# Fitting a nanobody to ribosomal protein uL24

How can a binder grip a surface where nonpolar side chains, charged groups and loop backbone lie side by side? It must cover the oily parts without stranding polar groups away from water. That is the problem posed by this site on large ribosomal subunit protein uL24 from unclassified Elusimicrobiota. All structures and outcomes here come from computation, and none has been measured in the laboratory.

Target sequence: MLRLKKKDMVMVMAGKDKGKKGEIKEMHPETGKVVVMGVNIVSKHKRTTKEKPGGIHKLEAPIHISNVQLICPKCAKPVKIKVIPAPSGDKMRACRKCGEVIL

Starting nanobody: QVQLVESGGGLVQAGGSLRLSCAASGYTFRILIRGWYRQAPGKERELVAGIIVSVDATYYADSVKGRFTISRDNAKNTVYLQMNSLKPEDTAVYYCAALPFANMDNFYWGQGTQVTVSS

Numbering is sequential along each chain rather than by an antibody scheme. Target residues are always marked as such; the others belong to the nanobody, whose binding loops are CDR1, CDR2 and CDR3. Each candidate is built on and compared with the reference, the best design so far.

## Across the three binding loops

What happens with Arg30 to Lys in CDR1 and Phe101 to Leu in CDR3?

Prediction: The candidate underperforms in silico and is dropped. In the reference, Arg30 hydrogen-bonds to the backbone of target Cys98, and Phe101 lies along the target loop from Arg96 to Gly99. The candidate cannot be placed reliably, so its contacts are unknown.

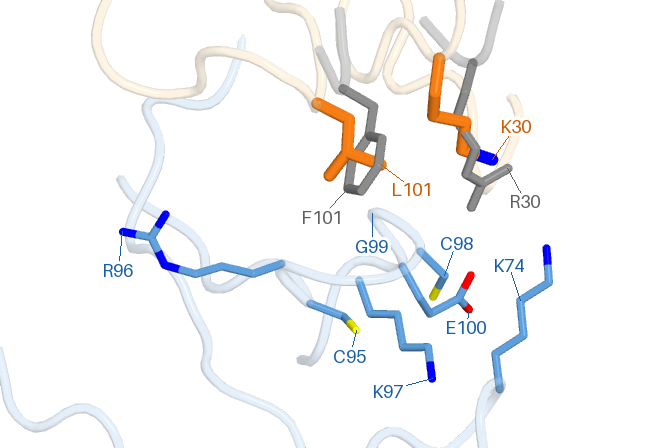
Arg30 to Lys and Phe101 to Leu near target Lys74 and Cys95 through Glu100, with old side chains gray, new ones orange and target residues blue. In every panel, a dashed line is a polar contact in that particular model; the text follows the consensus of the predictions, so the two can differ.

What does Ala57 to Lys do in CDR2?

Prediction: It is expected to enhance affinity, and this candidate becomes the reference. Ala57 has no lasting contact, while the longer lysine just grazes target Leu103. So faint a touch does not readily explain the gain.

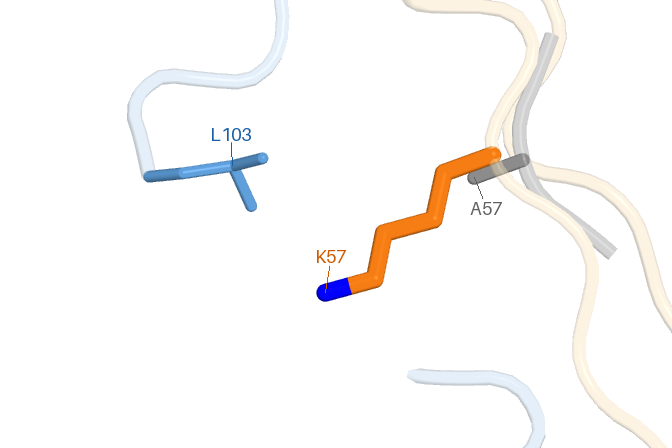
Ala57 to Lys beside target Leu103.

How does CDR3 respond to Met104 to Thr with Phe107 to Asn?

Prediction: A large predicted loss rules out the pair. Met104 rests against target Lys82 and Ile84, and Phe107 against target Pro85. Smaller, polar replacements plausibly give up this nonpolar cover, although no dependable complex emerges to confirm it.

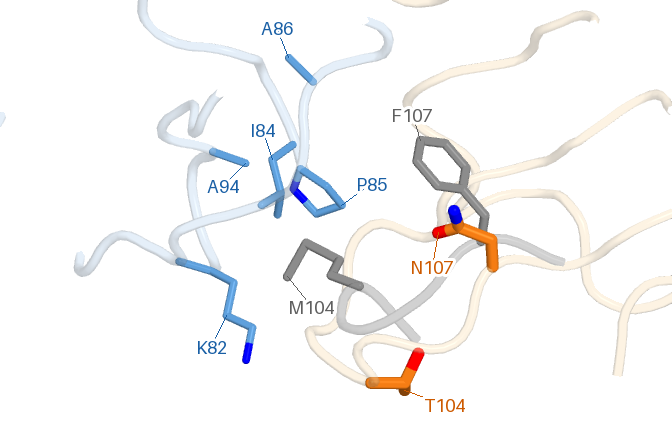
Met104 to Thr and Phe107 to Asn, overlaid on the reference pose near target Lys82, Ile84 and Pro85.

What follows from Leu99 to Arg, also in CDR3?

Prediction: Computed affinity is essentially unchanged, and Leu99 stays. Leucine touches target Ile84 and Pro85, whereas arginine keeps only the proline. Met104 loses target Ile84 and Phe107 loses target Pro85, but Ile33 gains target Met92 and Tyr59 gains target Ala86, which may compensate.

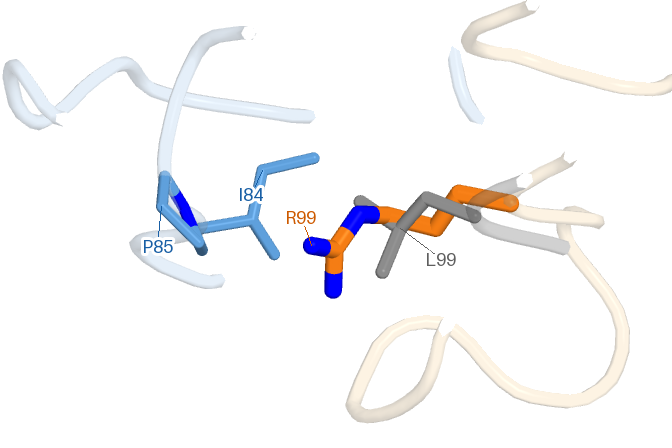
Leu99 to Arg beside target Ile84 and Pro85.

## Around the target loop from Arg96 to Val101

How does Leu32 to Trp in CDR1 fare with Ser54 to Thr in CDR2?

Prediction: The candidate is predicted to bind far more weakly and is discarded. Leu32 sits against target Gly99, and Ser54 hydrogen-bonds to the backbone of target Val101. Extra bulk could crowd either spot, but the new arrangement is too uncertain to tell.

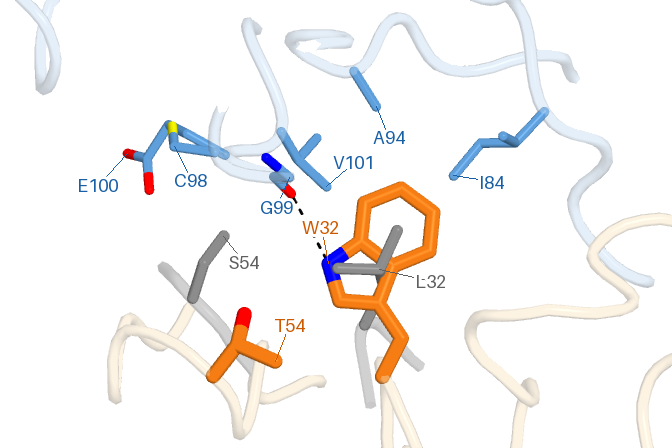
Leu32 to Trp and Ser54 to Thr near target Gly99, Glu100 and Val101.

What about Ser54 to Asn alone?

Prediction: It performs about equally in silico, so Ser54 remains. The hydrogen bond to the backbone of target Val101 gives way to one with target Glu100, and asparagine leans on both residues. This looks like an even trade.

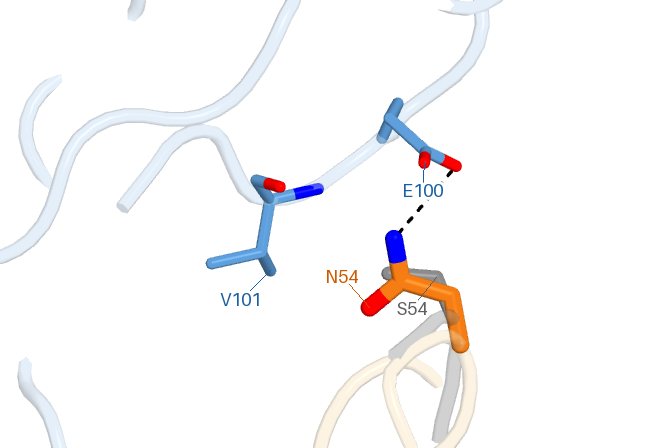
Ser54 to Asn beside target Glu100 and Val101.

What do Arg30 to Lys and Phe101 to Leu do now that Lys57 is present?

Prediction: They are again expected to reduce affinity and are not kept. Like arginine, Lys30 bonds to the backbone of target Cys98 and sits near the positive charge of target Lys74. Leu101 reaches only target Cys98, where phenylalanine spans target Arg96 through Gly99, and Leu99 loses target Pro85. The missing ring is thus the likelier cause.

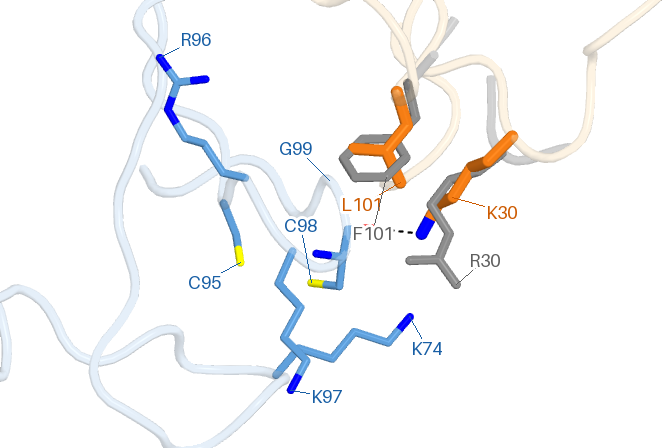
Arg30 to Lys and Phe101 to Leu with target Lys74 and Cys95 through Gly99.

## Target Lys82 through Pro87 and the surrounding surface

What comes of Leu32 to Ala in CDR1 with Asp105 to Ser in CDR3?

Prediction: The pair underperforms severely in silico, and the reference stands. It shortens the side chain covering target Gly99 and removes the charge that forms a salt bridge with target Lys82. With no trustworthy bound structure, this candidate alone cannot separate the effects.

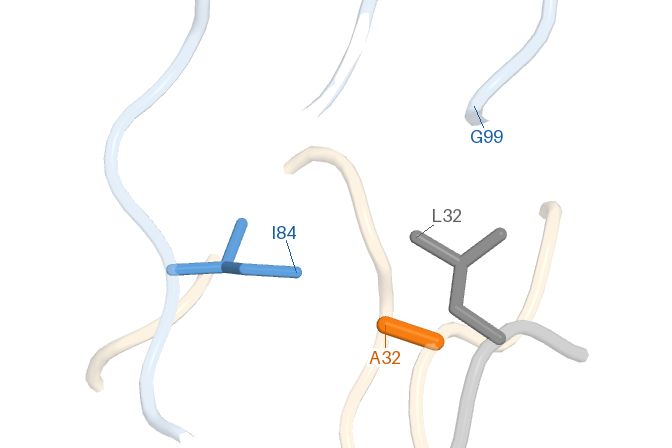
Leu32 to Ala, overlaid on the reference pose near target Ile84 and Gly99.

How does CDR2 take Ile51 to Pro with Tyr59 to Asn?

Prediction: Much weaker binding is predicted, so neither is retained. Ile51 only brushes target Pro87, while Tyr59 presses against it. The candidate finds no convincing placement; proline may distort the nanobody backbone, and asparagine lacks tyrosine's broad ring.

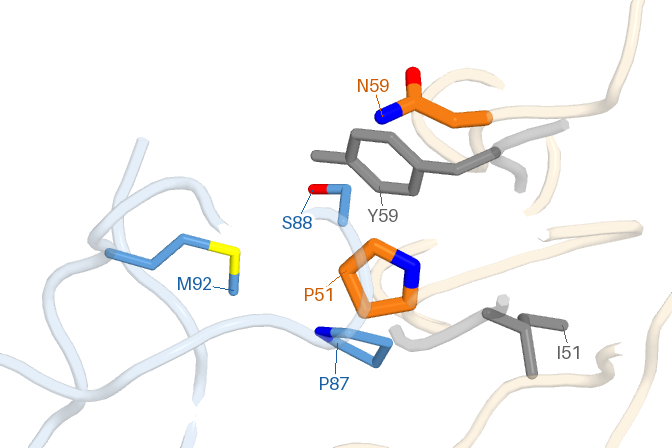
Ile51 to Pro and Tyr59 to Asn near target Pro87, Ser88 and Met92.

What results from Asp105 to Ser with Phe107 to Tyr in CDR3?

Prediction: A predicted gain makes this the new reference. Ser105 replaces the salt bridge to target Lys82 with a hydrogen bond. Tyr107 keeps the ring on target Pro85 and adds hydrogen bonds to the backbone of target Pro85 and Ala86. Its hydroxyl may drive the gain, though it is not tested alone. The salt bridge appears dispensable here, casting suspicion on Ala32 in the earlier pair.

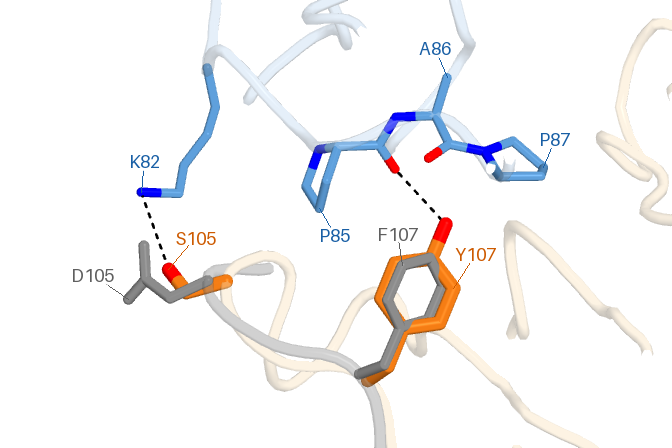
Asp105 to Ser and Phe107 to Tyr with target Lys82, Pro85, Ala86 and Pro87.

## The patch at target Pro87, Met92, Val101 and Leu103

What is the effect of Ile33 to Lys in CDR1 with Ser54 to Asn in CDR2?

Prediction: The pair is expected to reduce affinity sharply and is set aside. Ile33 nestles against target Pro87 and Met92, while Ser54 now only skims target Glu100 and Val101. The new contacts are unresolved, but Asn54 alone is neutral in an earlier reference, so a charge on this nonpolar patch is the main suspect.

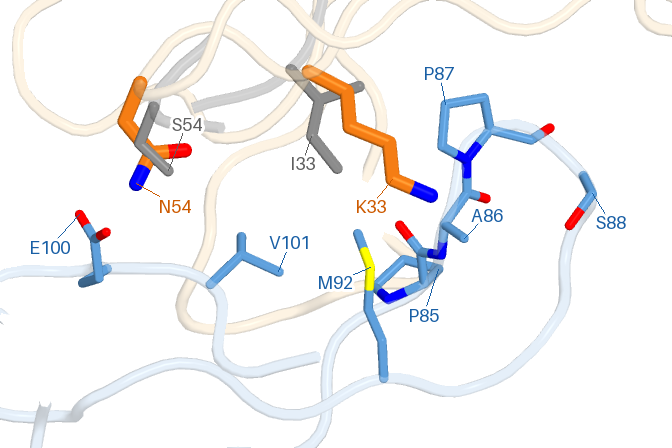
Ile33 to Lys and Ser54 to Asn, overlaid on the reference pose near target Pro87, Met92, Glu100 and Val101.

How does Arg30 to Lys fare alongside Ile52 to Val in CDR2?

Prediction: This candidate outperforms the reference in silico and replaces it. Lys30 preserves the bond to the backbone of target Cys98, and the smaller Val52 still meets target Met92 and Val101. Tyr59 picks up target Ala86, but these largely unchanged contacts offer no clear explanation.

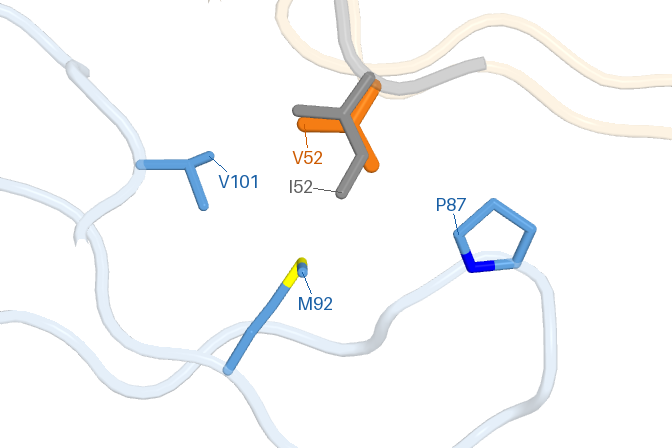
Ile52 to Val among target Pro87, Met92 and Val101.

What happens with Ile33 to Glu in CDR1 and Val55 to Met in CDR2?

Prediction: The predicted loss is large, and both are rejected. Ile33 contacts target Pro87 and Val55 contacts target Leu103, while their replacements cannot be located with confidence. Either sign of charge at position 33 now accompanies a steep loss, suggesting a need for a nonpolar residue, though Met55 may contribute.

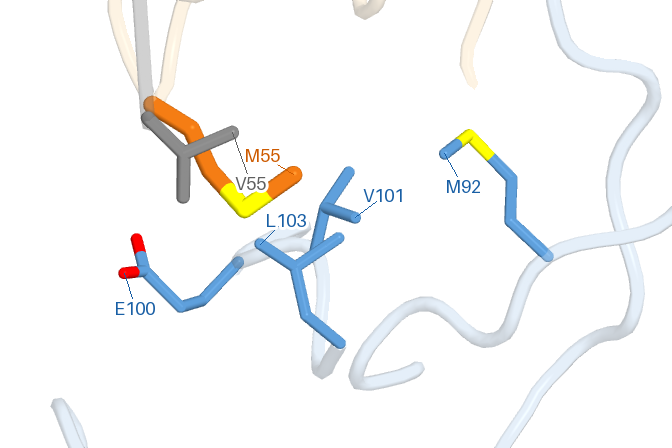
Val55 to Met, overlaid on the reference pose near target Met92, Val101 and Leu103.

What about Val55 to Pro in CDR2 with Pro100 to Val in CDR3?

Prediction: The candidate is predicted to bind more tightly, and both substitutions carry forward. Pro55 keeps target Leu103 and also reaches target Val101, with which Ser54 gains a backbone-to-backbone hydrogen bond. Framework Leu47 gains target Ser88, and Tyr59 moves from target Ala86, Pro87 and Ser88 to target Met92. Proline may hold CDR2 in a suitable shape. Position 100 has no persistent contact before or after, but could act indirectly.

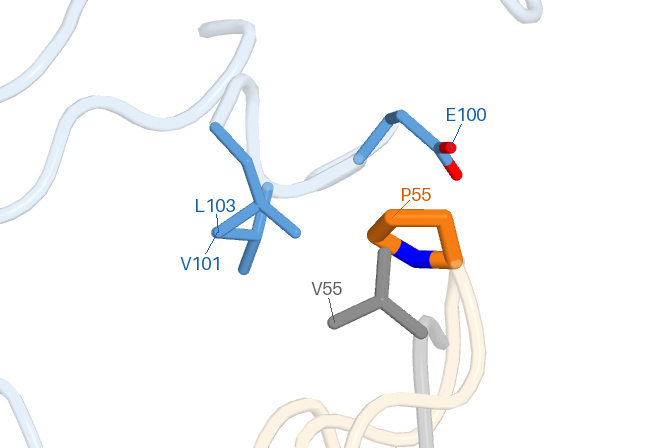
Val55 to Pro beside target Glu100, Val101 and Leu103.

## The CDR3 side of the interface

What follows from Tyr59 to Leu in CDR2 with Leu99 to Phe in CDR3?

Prediction: The candidate underperforms by a wide margin in silico and is dropped. Position 59 trades target Met92 for target Pro87. Phe99 retains target Ile84 and Pro85, and the Ala102 backbone gains a hydrogen bond to target Lys82, but Met104 loses target Lys82 and Ile84. The ring may displace Met104, although Leu59 could share the blame.

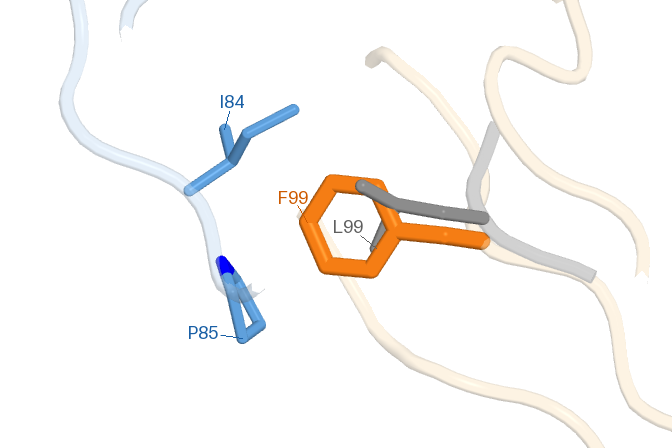
Leu99 to Phe beside target Ile84 and Pro85.

What do Phe101 to Tyr and Ser105 to Asn do together?

Prediction: Modelled affinity holds level, leaving the reference in place. Tyr101 covers the same loop as phenylalanine and adds hydrogen bonds to the backbone of target Arg96 and Lys97. Asn105, like serine, bonds to target Lys82. The added bonds may only repay the cost of shedding water.

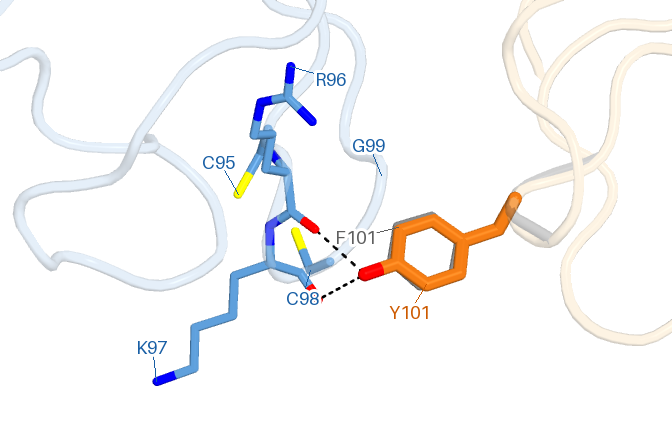
Phe101 to Tyr along target Cys95 through Gly99.

How does Ser105 to Ala fare with Tyr107 to His?

Prediction: Weaker binding is expected, and the pair is not adopted. Ala105 loses the bond to target Lys82 and merely grazes target Pro85. His107 stays against that proline but lacks tyrosine's bonds to the target backbone. Framework Tyr37 loses its bond to the backbone of target Pro87, and Leu47 leaves target Ser88. Tyr59 regains both residues, apparently too little to offset the missing hydrogen bonds.

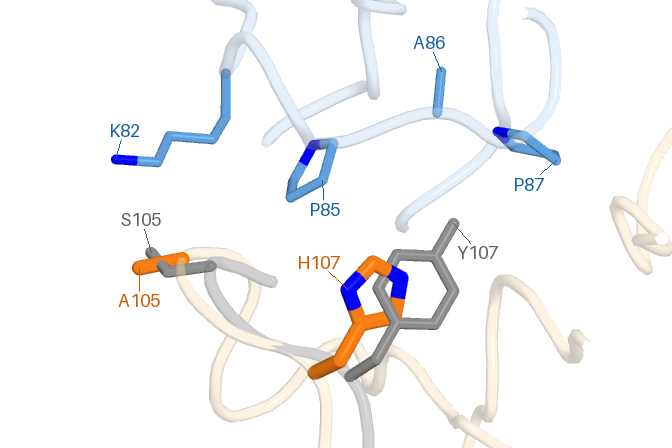
Ser105 to Ala and Tyr107 to His with target Lys82, Pro85, Ala86 and Pro87.

What comes of Leu99 to Trp with Ser105 to Trp?

Prediction: A large predicted loss leaves the reference unchanged. Leu99 fits against target Ile84 and Pro85, and Ser105 bonds to target Lys82. The tryptophans may overfill this region, though there is no reliable complex in which to check.

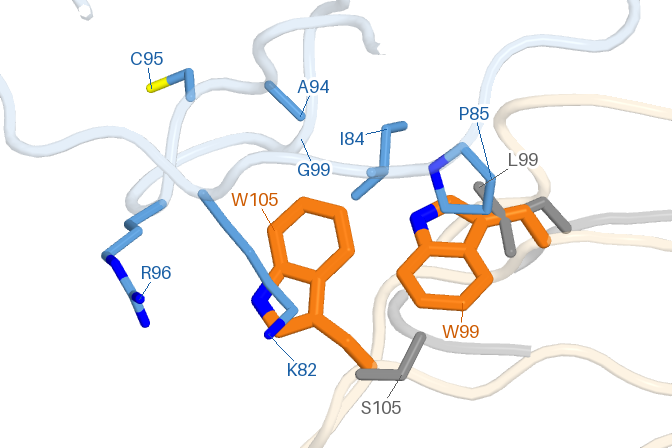
Leu99 to Trp and Ser105 to Trp near target Lys82, Ile84 and Pro85.

## The whole interface

The best design carries Arg30 to Lys, Ile52 to Val, Val55 to Pro, Ala57 to Lys, Pro100 to Val, Asp105 to Ser and Phe107 to Tyr. It is predicted to bind far more tightly than the starting nanobody, and its interface is modelled with confidence.

Final nanobody: QVQLVESGGGLVQAGGSLRLSCAASGYTFKILIRGWYRQAPGKERELVAGIVVSPDKTYYADSVKGRFTISRDNAKNTVYLQMNSLKPEDTAVYYCAALVFANMSNYYWGQGTQVTVSS

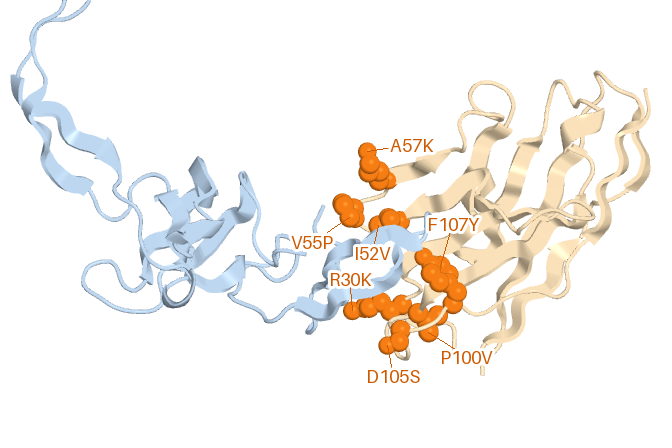
The final complex, with the target pale blue, the nanobody pale orange and side chains that differ from the start as orange spheres.

The predictions favor nonpolar cover combined with hydrogen bonds to the target backbone. In CDR3, Leu99 and Met104 cover the strand around target Ile84, and Tyr107 offers both a ring for target Pro85 and a hydroxyl for the nearby backbone. Position 101 suits an aromatic ring, Phe or Tyr, across target Arg96 through Gly99. At position 105, a compact polar residue such as Ser or Asn suffices for target Lys82.

In CDR1, the predictions favor Lys or Arg at position 30 for the backbone of target Cys98, Leu32 against target Gly99, and Ile33 against target Pro87, which framework Tyr37 and Leu47 also contact. In CDR2, Val52, Pro55 and Tyr59 share the nonpolar patch of target Met92, Val101 and Leu103, while Ser54 bonds to target Glu100 and Val101.

The predictions argue against charge at position 33, much larger or smaller residues at 32, proline at 51, aromatic bulk at 99, and losing the rings at 59, 101 or 107. Each of these cautions comes from paired substitutions, so the role of any single position remains an inference.